# Mutating a minibinder against the resolvase RuvC

The target was the Holliday junction resolvase RuvC from the Terrabacteria group, with this sequence: MILAIDPGNKESAFVVVENDLDKVLKKGKVSNDELMDIIRNLPRHDIDHIAIEMIASYGMAVGATVFDTCVWIGQFKLMCQTIFDKDPTLIYRKDEKMCLCHSMRAKDSNIRQALIDRFGGVGTKKDPGYFYGFKKDIWSAMAVAVAFHDLYLAKDQFGLI

The starting design was a 65-residue minibinder: MARLSTEDKIYVYAEAFRLLIEQGGPDSELLEDADRVREYIEREGARFTEADYARMERVLREKLQ

Predicted structure:
Amino acid sequence: MILAIDPGNKESAFVVVENDLDKVLKKGKVSNDELMDIIRNLPRHDIDHIAIEMIASYGMAVGATVFDTCVWIGQFKLMCQTIFDKDPTLIYRKDEKMCLCHSMRAKDSNIRQALIDRFGGVGTKKDPGYFYGFKKDIWSAMAVAVAFHDLYLAKDQFGLI
Amino acid sequence: MARLSTEDKIYVYAEAFRLLIEQGGPDSELLEDADRVREYIEREGARFTEADYARMERVLREKLQ
Repeated sequence: MILAIDPGNKESAFVVVENDLDKVLKKGKVSNDELMDIIRNLPRHDIDHIAIEMIASYGMAVGATVFDTCVWIGQFKLMCQTIFDKDPTLIYRKDEKMCLCHSMRAKDSNIRQALIDRFGGVGTKKDPGYFYGFKKDIWSAMAVAVAFHDLYLAKDQFGLI
Repeated sequence: MARLSTEDKIYVYAEAFRLLIEQGGPDSELLEDADRVREYIEREGARFTEADYARMERVLREKLQ
């Protein structure tokens, strides 16, 4: 399974998906303390990959909110090393945009639409789609998972026989 | 953070500074002001000795190599 995290300074979004992206097994946006507890209780042998969105800072002026998020990323990394014996892969948002939308200028709505086009939509309660129950920031965590898969697990470089 | 050992906290802060430096450039506002770094760590409830701060700097330098 892939654990993917879109980190924030107080709350983080996450998804747990199959390695082939066939199914979303778990999703949410929770406090960072709750996410630490979720990670601690995930099946140790079933998490094959961890991906975390890299913080984006533009230039020299970084506020305390951005650094708070960096501290949480550090804590998630330490927990994953302790629990899974794995170092999370950092995924840049520019790589998510390029993987999903083929454009560095892609906005959140473009990324969400690219995910819907690929996997199907939210659907309804009566006829649930692949993304049933997905809400605003959970889409960002899904983008991290899909970008990780396309960059590191996809067969395009391994089409050698 | 409250459940982490001092050693684990040192590695977490060193990793956070590494991430900031790699994304924000080498001279981020927080890293240029040692008093602001210490105020941040104390605000979060960590009680680092001078030896702890020195060890954090060493760990950070290793991560940046």

The site centred on a target helix displaying nonpolar F67, C70, V71, I73 and L78, along with G74, polar Q75, and charged D68 and K77. Target M54 lay in a nearby loop. The binder rested its first helix along this surface, with further contacts from its N-terminal loop and third helix. Below, target residues are always marked as such, and all others are the binder's.

All structures and binding outcomes here were computed, not measured. Each trial mutated the best design so far, called the reference, and was compared with it.

## Trial 1: Y40R

Bearing Y40R, the binder was predicted to bind less strongly, so the starting design remained the reference. Y40, in helix 3, had packed against target F67, D68 and V71 and hydrogen-bonded to that aspartate. Arginine can pair with aspartate, yet R40 found no lasting partner. E22 and Q23 gained contacts with the target loop, while M1 and L4 lost some with the target helix. A flat aromatic ring probably suited this patch better than a flexible, charged chain.

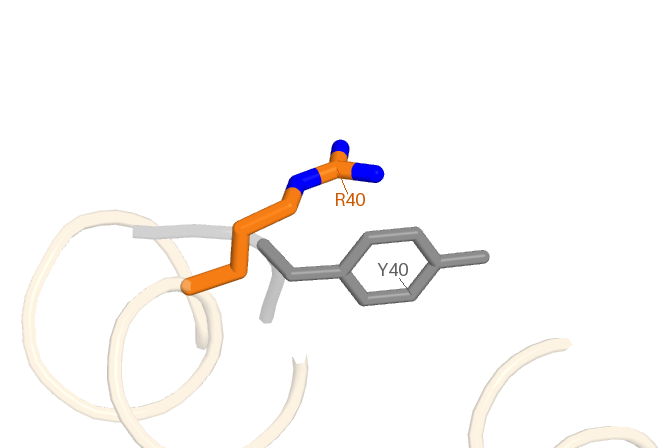
Y40R, with the old binder laid onto the new pose, the old side chain gray and the new orange; target residues, blue in close-ups, are too distant to appear here. Throughout, dashed lines are the polar contacts of just the one model drawn; the text goes by what most predictions agree on, which may be fewer bonds.

## Trial 2: E22A

In the modelled complex, the E22A variant bound about as favorably as the reference and was not kept. E22, in helix 1, had no stable contact with the target, and alanine only grazed target M54. Removing the charge thus changed little at the interface.

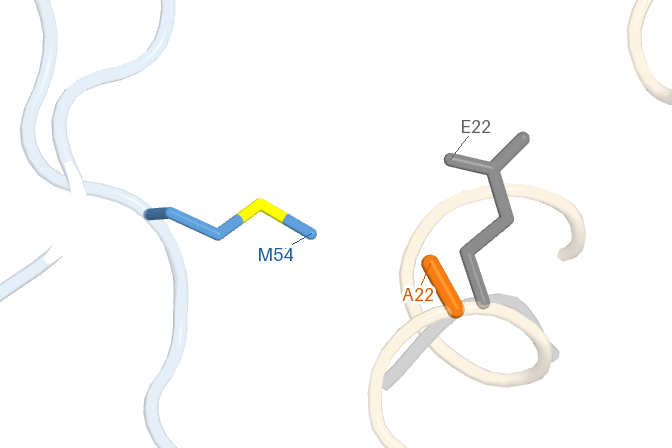
E22A beside target M54.

## Trial 3: E29A

For E29A, the predicted outcome was essentially no change in affinity, and the reference stood. Neither side chain at this helix 2 position engaged the target. Elsewhere, M1 lost its backbone hydrogen bond to target Q75, L4 left target L78, and Y40 stopped packing against target D68, suggesting that these contacts were dispensable.

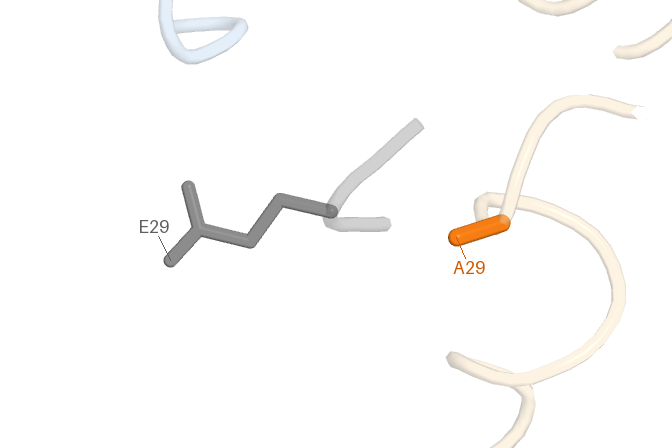
E29A, with the old binder laid onto the new pose and no target residue near enough to draw.

## Trial 4: L4V and R43K

For the variant with L4V and R43K, the interface was predicted to bind worse, and the pair was dropped. In the N-terminal loop, the shorter V4 no longer reached target L78. In helix 3, K43 lost arginine's faint contact with target D68. The hydrogen bonds from M1 and Y40 also disappeared, as did V12's packing against target L78. This trial alone could not divide the cost between the mutations.

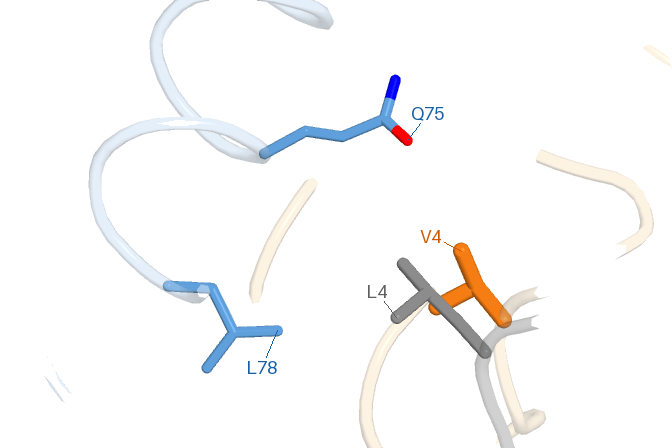
L4V with target Q75 and L78.

## Trial 5: V12E and Y13F

Owing to V12E and Y13F, the complex was predicted to weaken greatly, and neither was kept. Both sat in helix 1, where V12 had nestled among target V71, G74, Q75 and L78, and Y13 had leaned on target V71. The variant could not be placed reliably, leaving no new contacts to read. Burying a charge at position 12 seemed a likelier problem than removing a hydroxyl at 13, but the two were not separated.

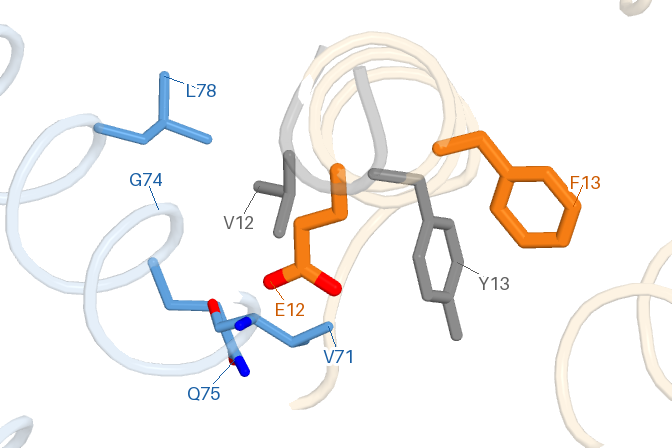
V12E and Y13F laid onto the earlier design's pose, with target V71, G74, Q75 and L78.

## Trial 6: L31V and E44Q

Bearing L31V and E44Q, the binder was predicted to bind with about the same strength, so the reference stayed. Position 31, in helix 2, did not engage the target before or after. In helix 3, E44 had held a negative charge near target D68, which the neutral Q44 just brushed. Removing that likely repulsion brought no net benefit in this pairing.

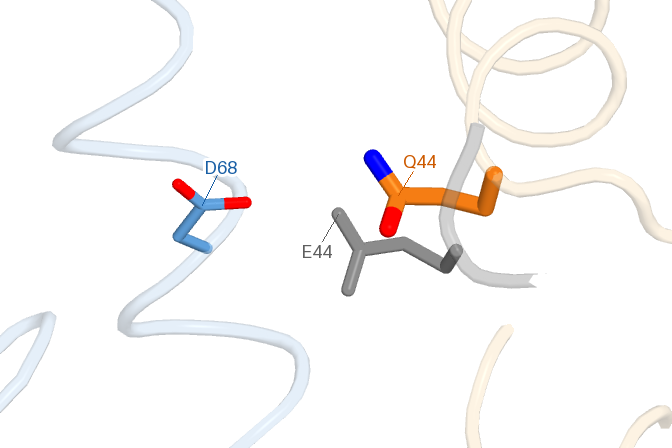
E44Q beside target D68.

## Trial 7: R43K

In the modelled complex, the R43K variant bound about as favorably as the reference and was set aside. Lysine again lost the faint contact with target D68. Y40 also let go of that aspartate, hydrogen bond included, and L4 left target L78. By comparison, the cost in trial 4 probably came from L4V or the combination, though the loss of L4's own contact could not explain it.

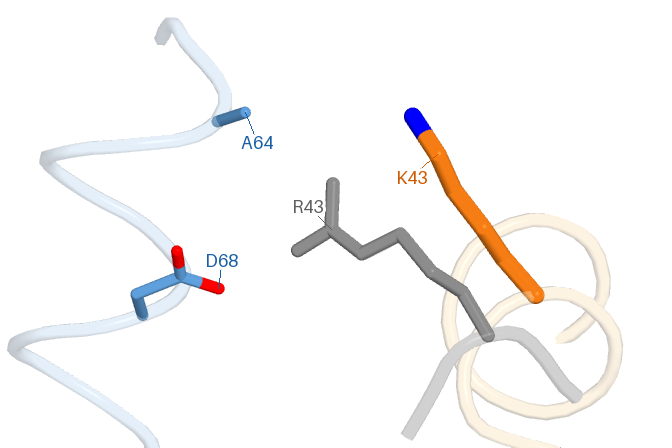
R43K with target A64 and D68.

## Trial 8: V12M

For V12M, the predicted outcome was a large loss of affinity, and the mutation was discarded. No dependable bound arrangement emerged. Methionine is nonpolar like valine, but longer and unbranched. Valine had sat over target G74, whose lack of a side chain lets helices approach closely, and the space between target V71, Q75 and L78 was probably too tight for methionine.

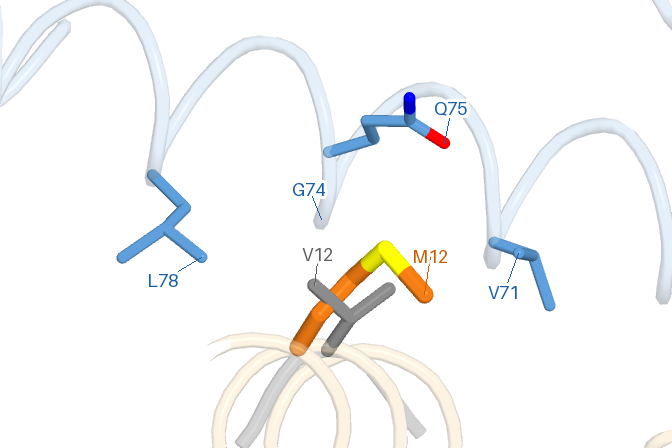
V12M with target V71, G74, Q75 and L78.

## Trial 9: M1S and V12M

For the variant with M1S and V12M, the interface was predicted to bind far worse, and the reference held. M1 had packed against target V71 and Q75, both also partners of V12. Shrinking it to serine did not restore a reliable placement. V12M had sufficed for a large loss by itself, so the effect of M1S remained unknown.

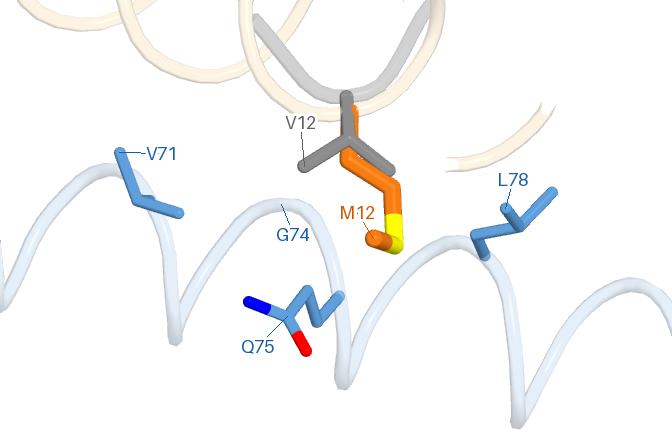
V12M in the double mutant, with target V71, G74, Q75 and L78.

## Trial 10: A16M and Y40M

With A16M and Y40M, the complex was predicted to weaken sharply, and both were dropped. A16, in helix 1, had tucked its methyl group against target F67, C70 and V71, beside the patch covered by Y40. Methionine may have crowded the first position while replacing the ring poorly at the second. With no trustworthy model of the complex and both changed at once, neither could be singled out.

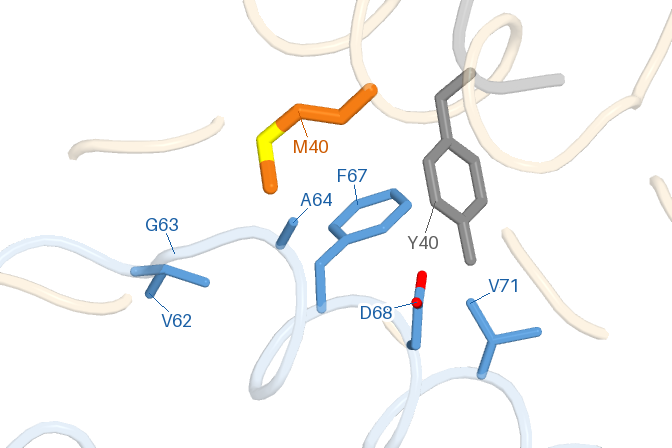
Y40M with target V62, G63, A64, F67, D68 and V71.

## Trial 11: D8Y and L19S

Bearing D8Y and L19S, the binder was predicted to bind far less strongly and was not kept. Toward opposite ends of helix 1, D8 had touched target L78, and L19 had covered target M54, C70 and I73. Small, polar serine would leave that greasy patch uncovered, while tyrosine might be too bulky at position 8. Either could explain why the variant found no clear seat on the target.

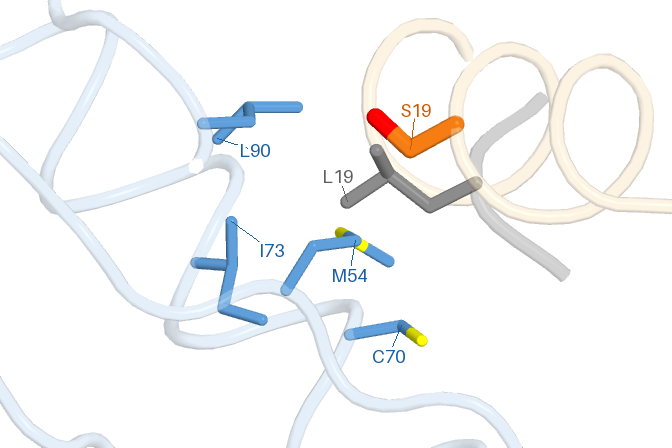
L19S with target M54, C70, I73 and L90.

## Trial 12: Y11E and E44Q

In the modelled complex, the variant with Y11E and E44Q bound more favorably and became the new reference. Position 11, in helix 1, made no lasting target contact as either residue. Nor did Q44, but the like-charge pairing with target D68 was gone. That relief may have helped, although E44Q had brought no gain alongside L31V. The contacts did not settle why this pair did better.

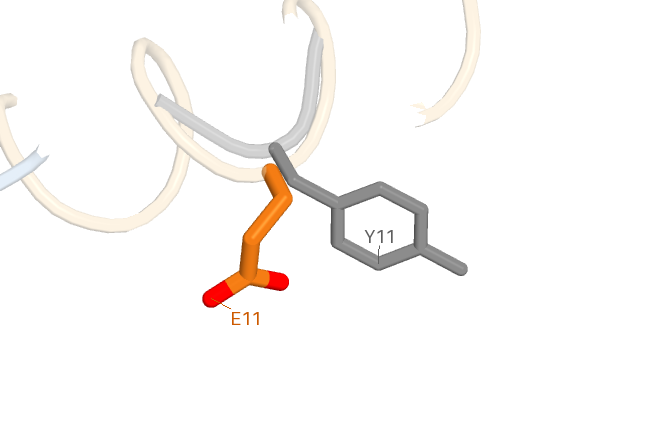
Y11E, with no target residue near enough to draw.

## Trial 13: V12W and E15Y

For V12W with E15Y, the predicted outcome was a large loss of affinity, leaving the reference unchanged. E15, in helix 1, had packed against target G74 and K77 and formed a salt bridge with the lysine, which neutral tyrosine could not reproduce. Tryptophan brought still more bulk to a position that had not accepted methionine. The variant's placement was uncertain, and either mutation could have contributed.

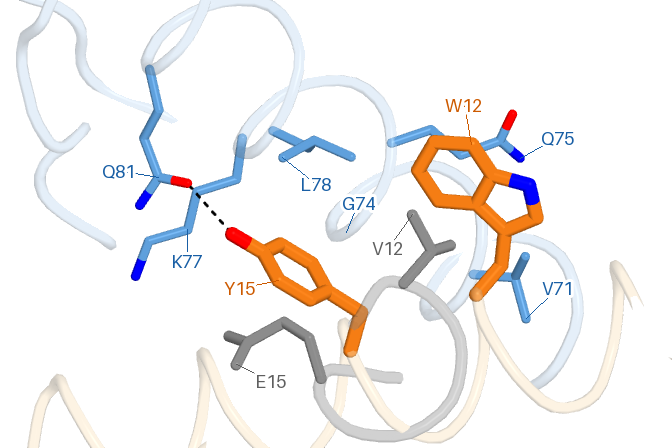
V12W and E15Y with target V71, G74, Q75, K77, L78 and Q81.

## Trial 14: E22A and E29A

For the variant with E22A and E29A, the interface was predicted to bind better, and both were carried forward. E22 had grazed target M54 and Y92, whereas A22 grazed only the methionine, and position 29 stayed out of contact. Elsewhere, Q44 now packed against target F67 and hydrogen-bonded to target D68, and P26 met target A61. M1 lost its hydrogen bond to target Q75, and L30 left target F67.

Each mutation had been neutral alone in the starting design. The gain therefore seemed to depend on their combination or on the new background, perhaps through a small shift in how the binder sat.

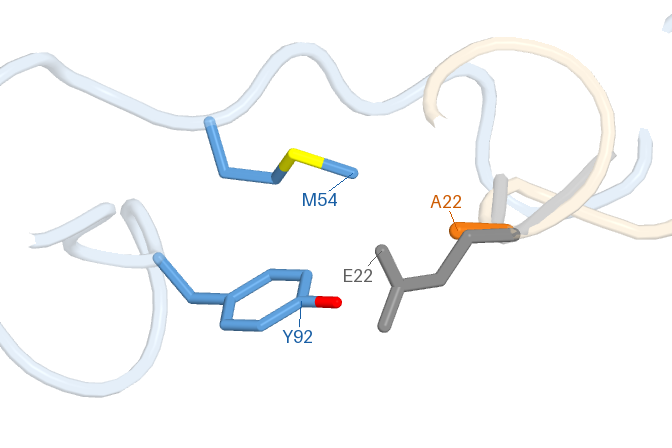
E22A with target M54 and Y92.

## Trial 15: A16Y

Owing to A16Y, the complex was predicted to weaken greatly, and the mutation was discarded. Alanine had fitted closely against target F67, C70 and V71, whereas tyrosine gave no credible bound arrangement. Its ring probably held the helices apart. This single mutation supported the suspicion from trial 10 that position 16 had little room to spare.

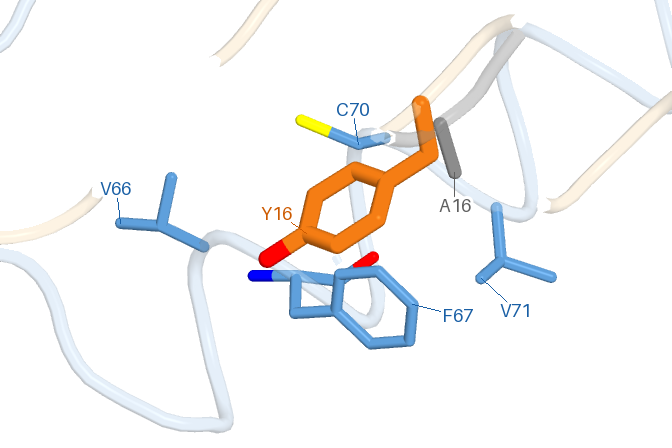
A16Y laid onto the earlier design's pose, with target V66, F67, C70 and V71.

## Trial 16: D27F

Bearing D27F, the binder was predicted to bind more strongly and became the reference. D27, in the loop after helix 1, had packed against target V62 and hydrogen-bonded to its backbone. F27 instead lay against target G63, which Y40 now also reached. L20 shifted from target V62 to target V66, and P26 left target A61. Glycine leaves its backbone open to a flat ring, and that packing may have outweighed the lost hydrogen bond.

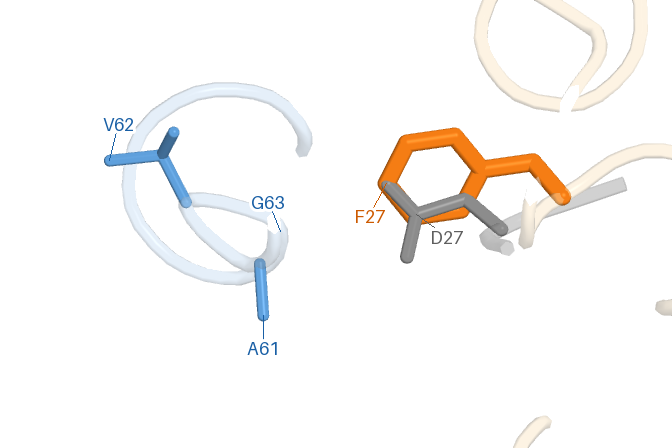
D27F with target A61, V62 and G63.

## Trial 17: Y40R

In the modelled complex, the Y40R variant bound less favorably than the updated reference and was dropped. Tyrosine had covered target G63 and F67, while arginine lay against target A64 and F67. A16 and Q44 both lost their packing with target F67, although Y13 gained it. F27 moved from target G63 to target V66, and L20 reached target C70. Even when it touched the target, arginine appeared a poor substitute for the ring.

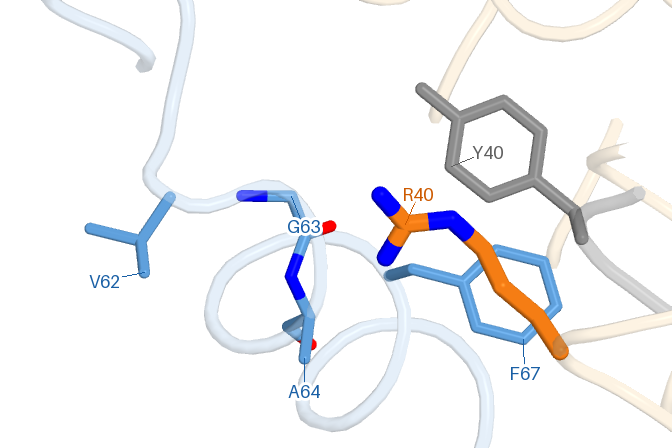
Y40R with target V62, G63, A64 and F67.

## Trial 18: F27D and Y40R

For F27D with Y40R, the predicted outcome was a large loss of affinity, and the reference stood. R40 still touched target F67, but the restored D27 did not recover its earlier contacts. L20 traded target V66 for target V62 and C70, M1 left target V71, and V12 left target L78. The loss exceeded that from Y40R alone, again pointing to the value of F27.

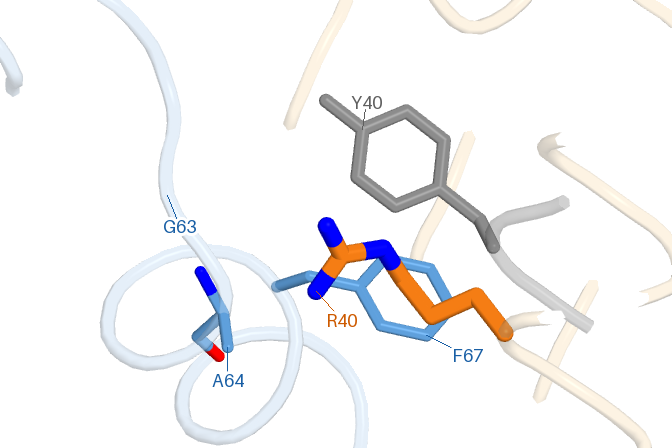
Y40R in the double mutant, with target G63, A64 and F67.

## Trial 19: V12S and A22F

For the variant with V12S and A22F, the interface was predicted to bind far worse, and neither was kept. The binder could not be positioned with any certainty. Serine probably failed to replace valine's nonpolar packing around target G74, while phenylalanine added bulk where A22 had only skimmed target M54. Earlier trials made position 12 the stronger suspect, without clearing A22F.

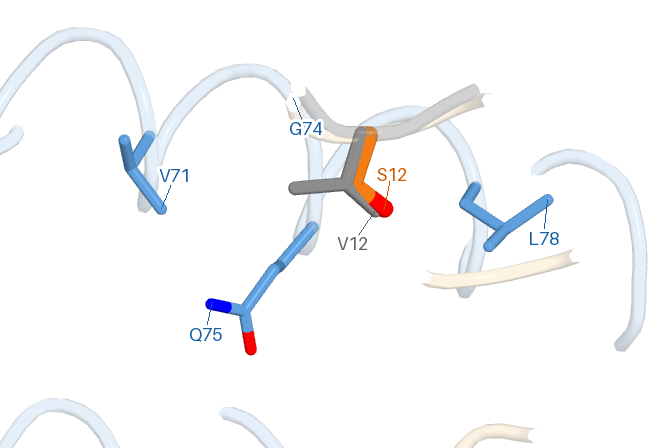
V12S with target V71, G74, Q75 and L78.

## The final design

The best design came from trial 16 and carried Y11E, E22A, D27F, E29A and E44Q. It was predicted to bind far better than the start, with a confidently modelled interface.

Its sequence was: MARLSTEDKIEVYAEAFRLLIAQGGPFSALLEDADRVREYIERQGARFTEADYARMERVLREKLQ

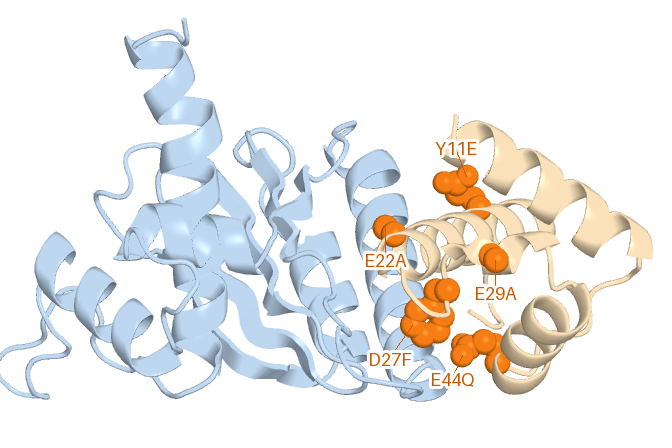
The whole final complex, with the target pale blue, the binder pale orange, and side chains that differ from the start as orange spheres.

## What this target wants from a binder

The predictions favored a closely fitting, mostly nonpolar face on helix 1. At its centre were compact V12, over target G74, and small A16, against target F67, C70 and V71. Around them, Y13, F17, L19 and L20 covered nonpolar surface, E15 paired with target K77, and Q23 hydrogen-bonded to the backbone of target I55 and S57. These surrounding roles rested mainly on modelled contacts, since none of those residues was mutated alone.

Beside that core, the predictions favored aromatic rings: F27 on target G63, and Y40 on target G63 and F67. They also favored neutral Q44 near target D68, glutamate at 11, and alanines at 22 and 29, though these gains appeared only in pairs.

The clearest things to avoid were extra bulk at 12 or 16, arginine at 40, and a return to aspartate at 27. Polar replacements at 12 or 19 and loss of the E15 salt bridge also accompanied large predicted losses, but always alongside another mutation. Every predicted gain left the core side chains intact and came from changes around them.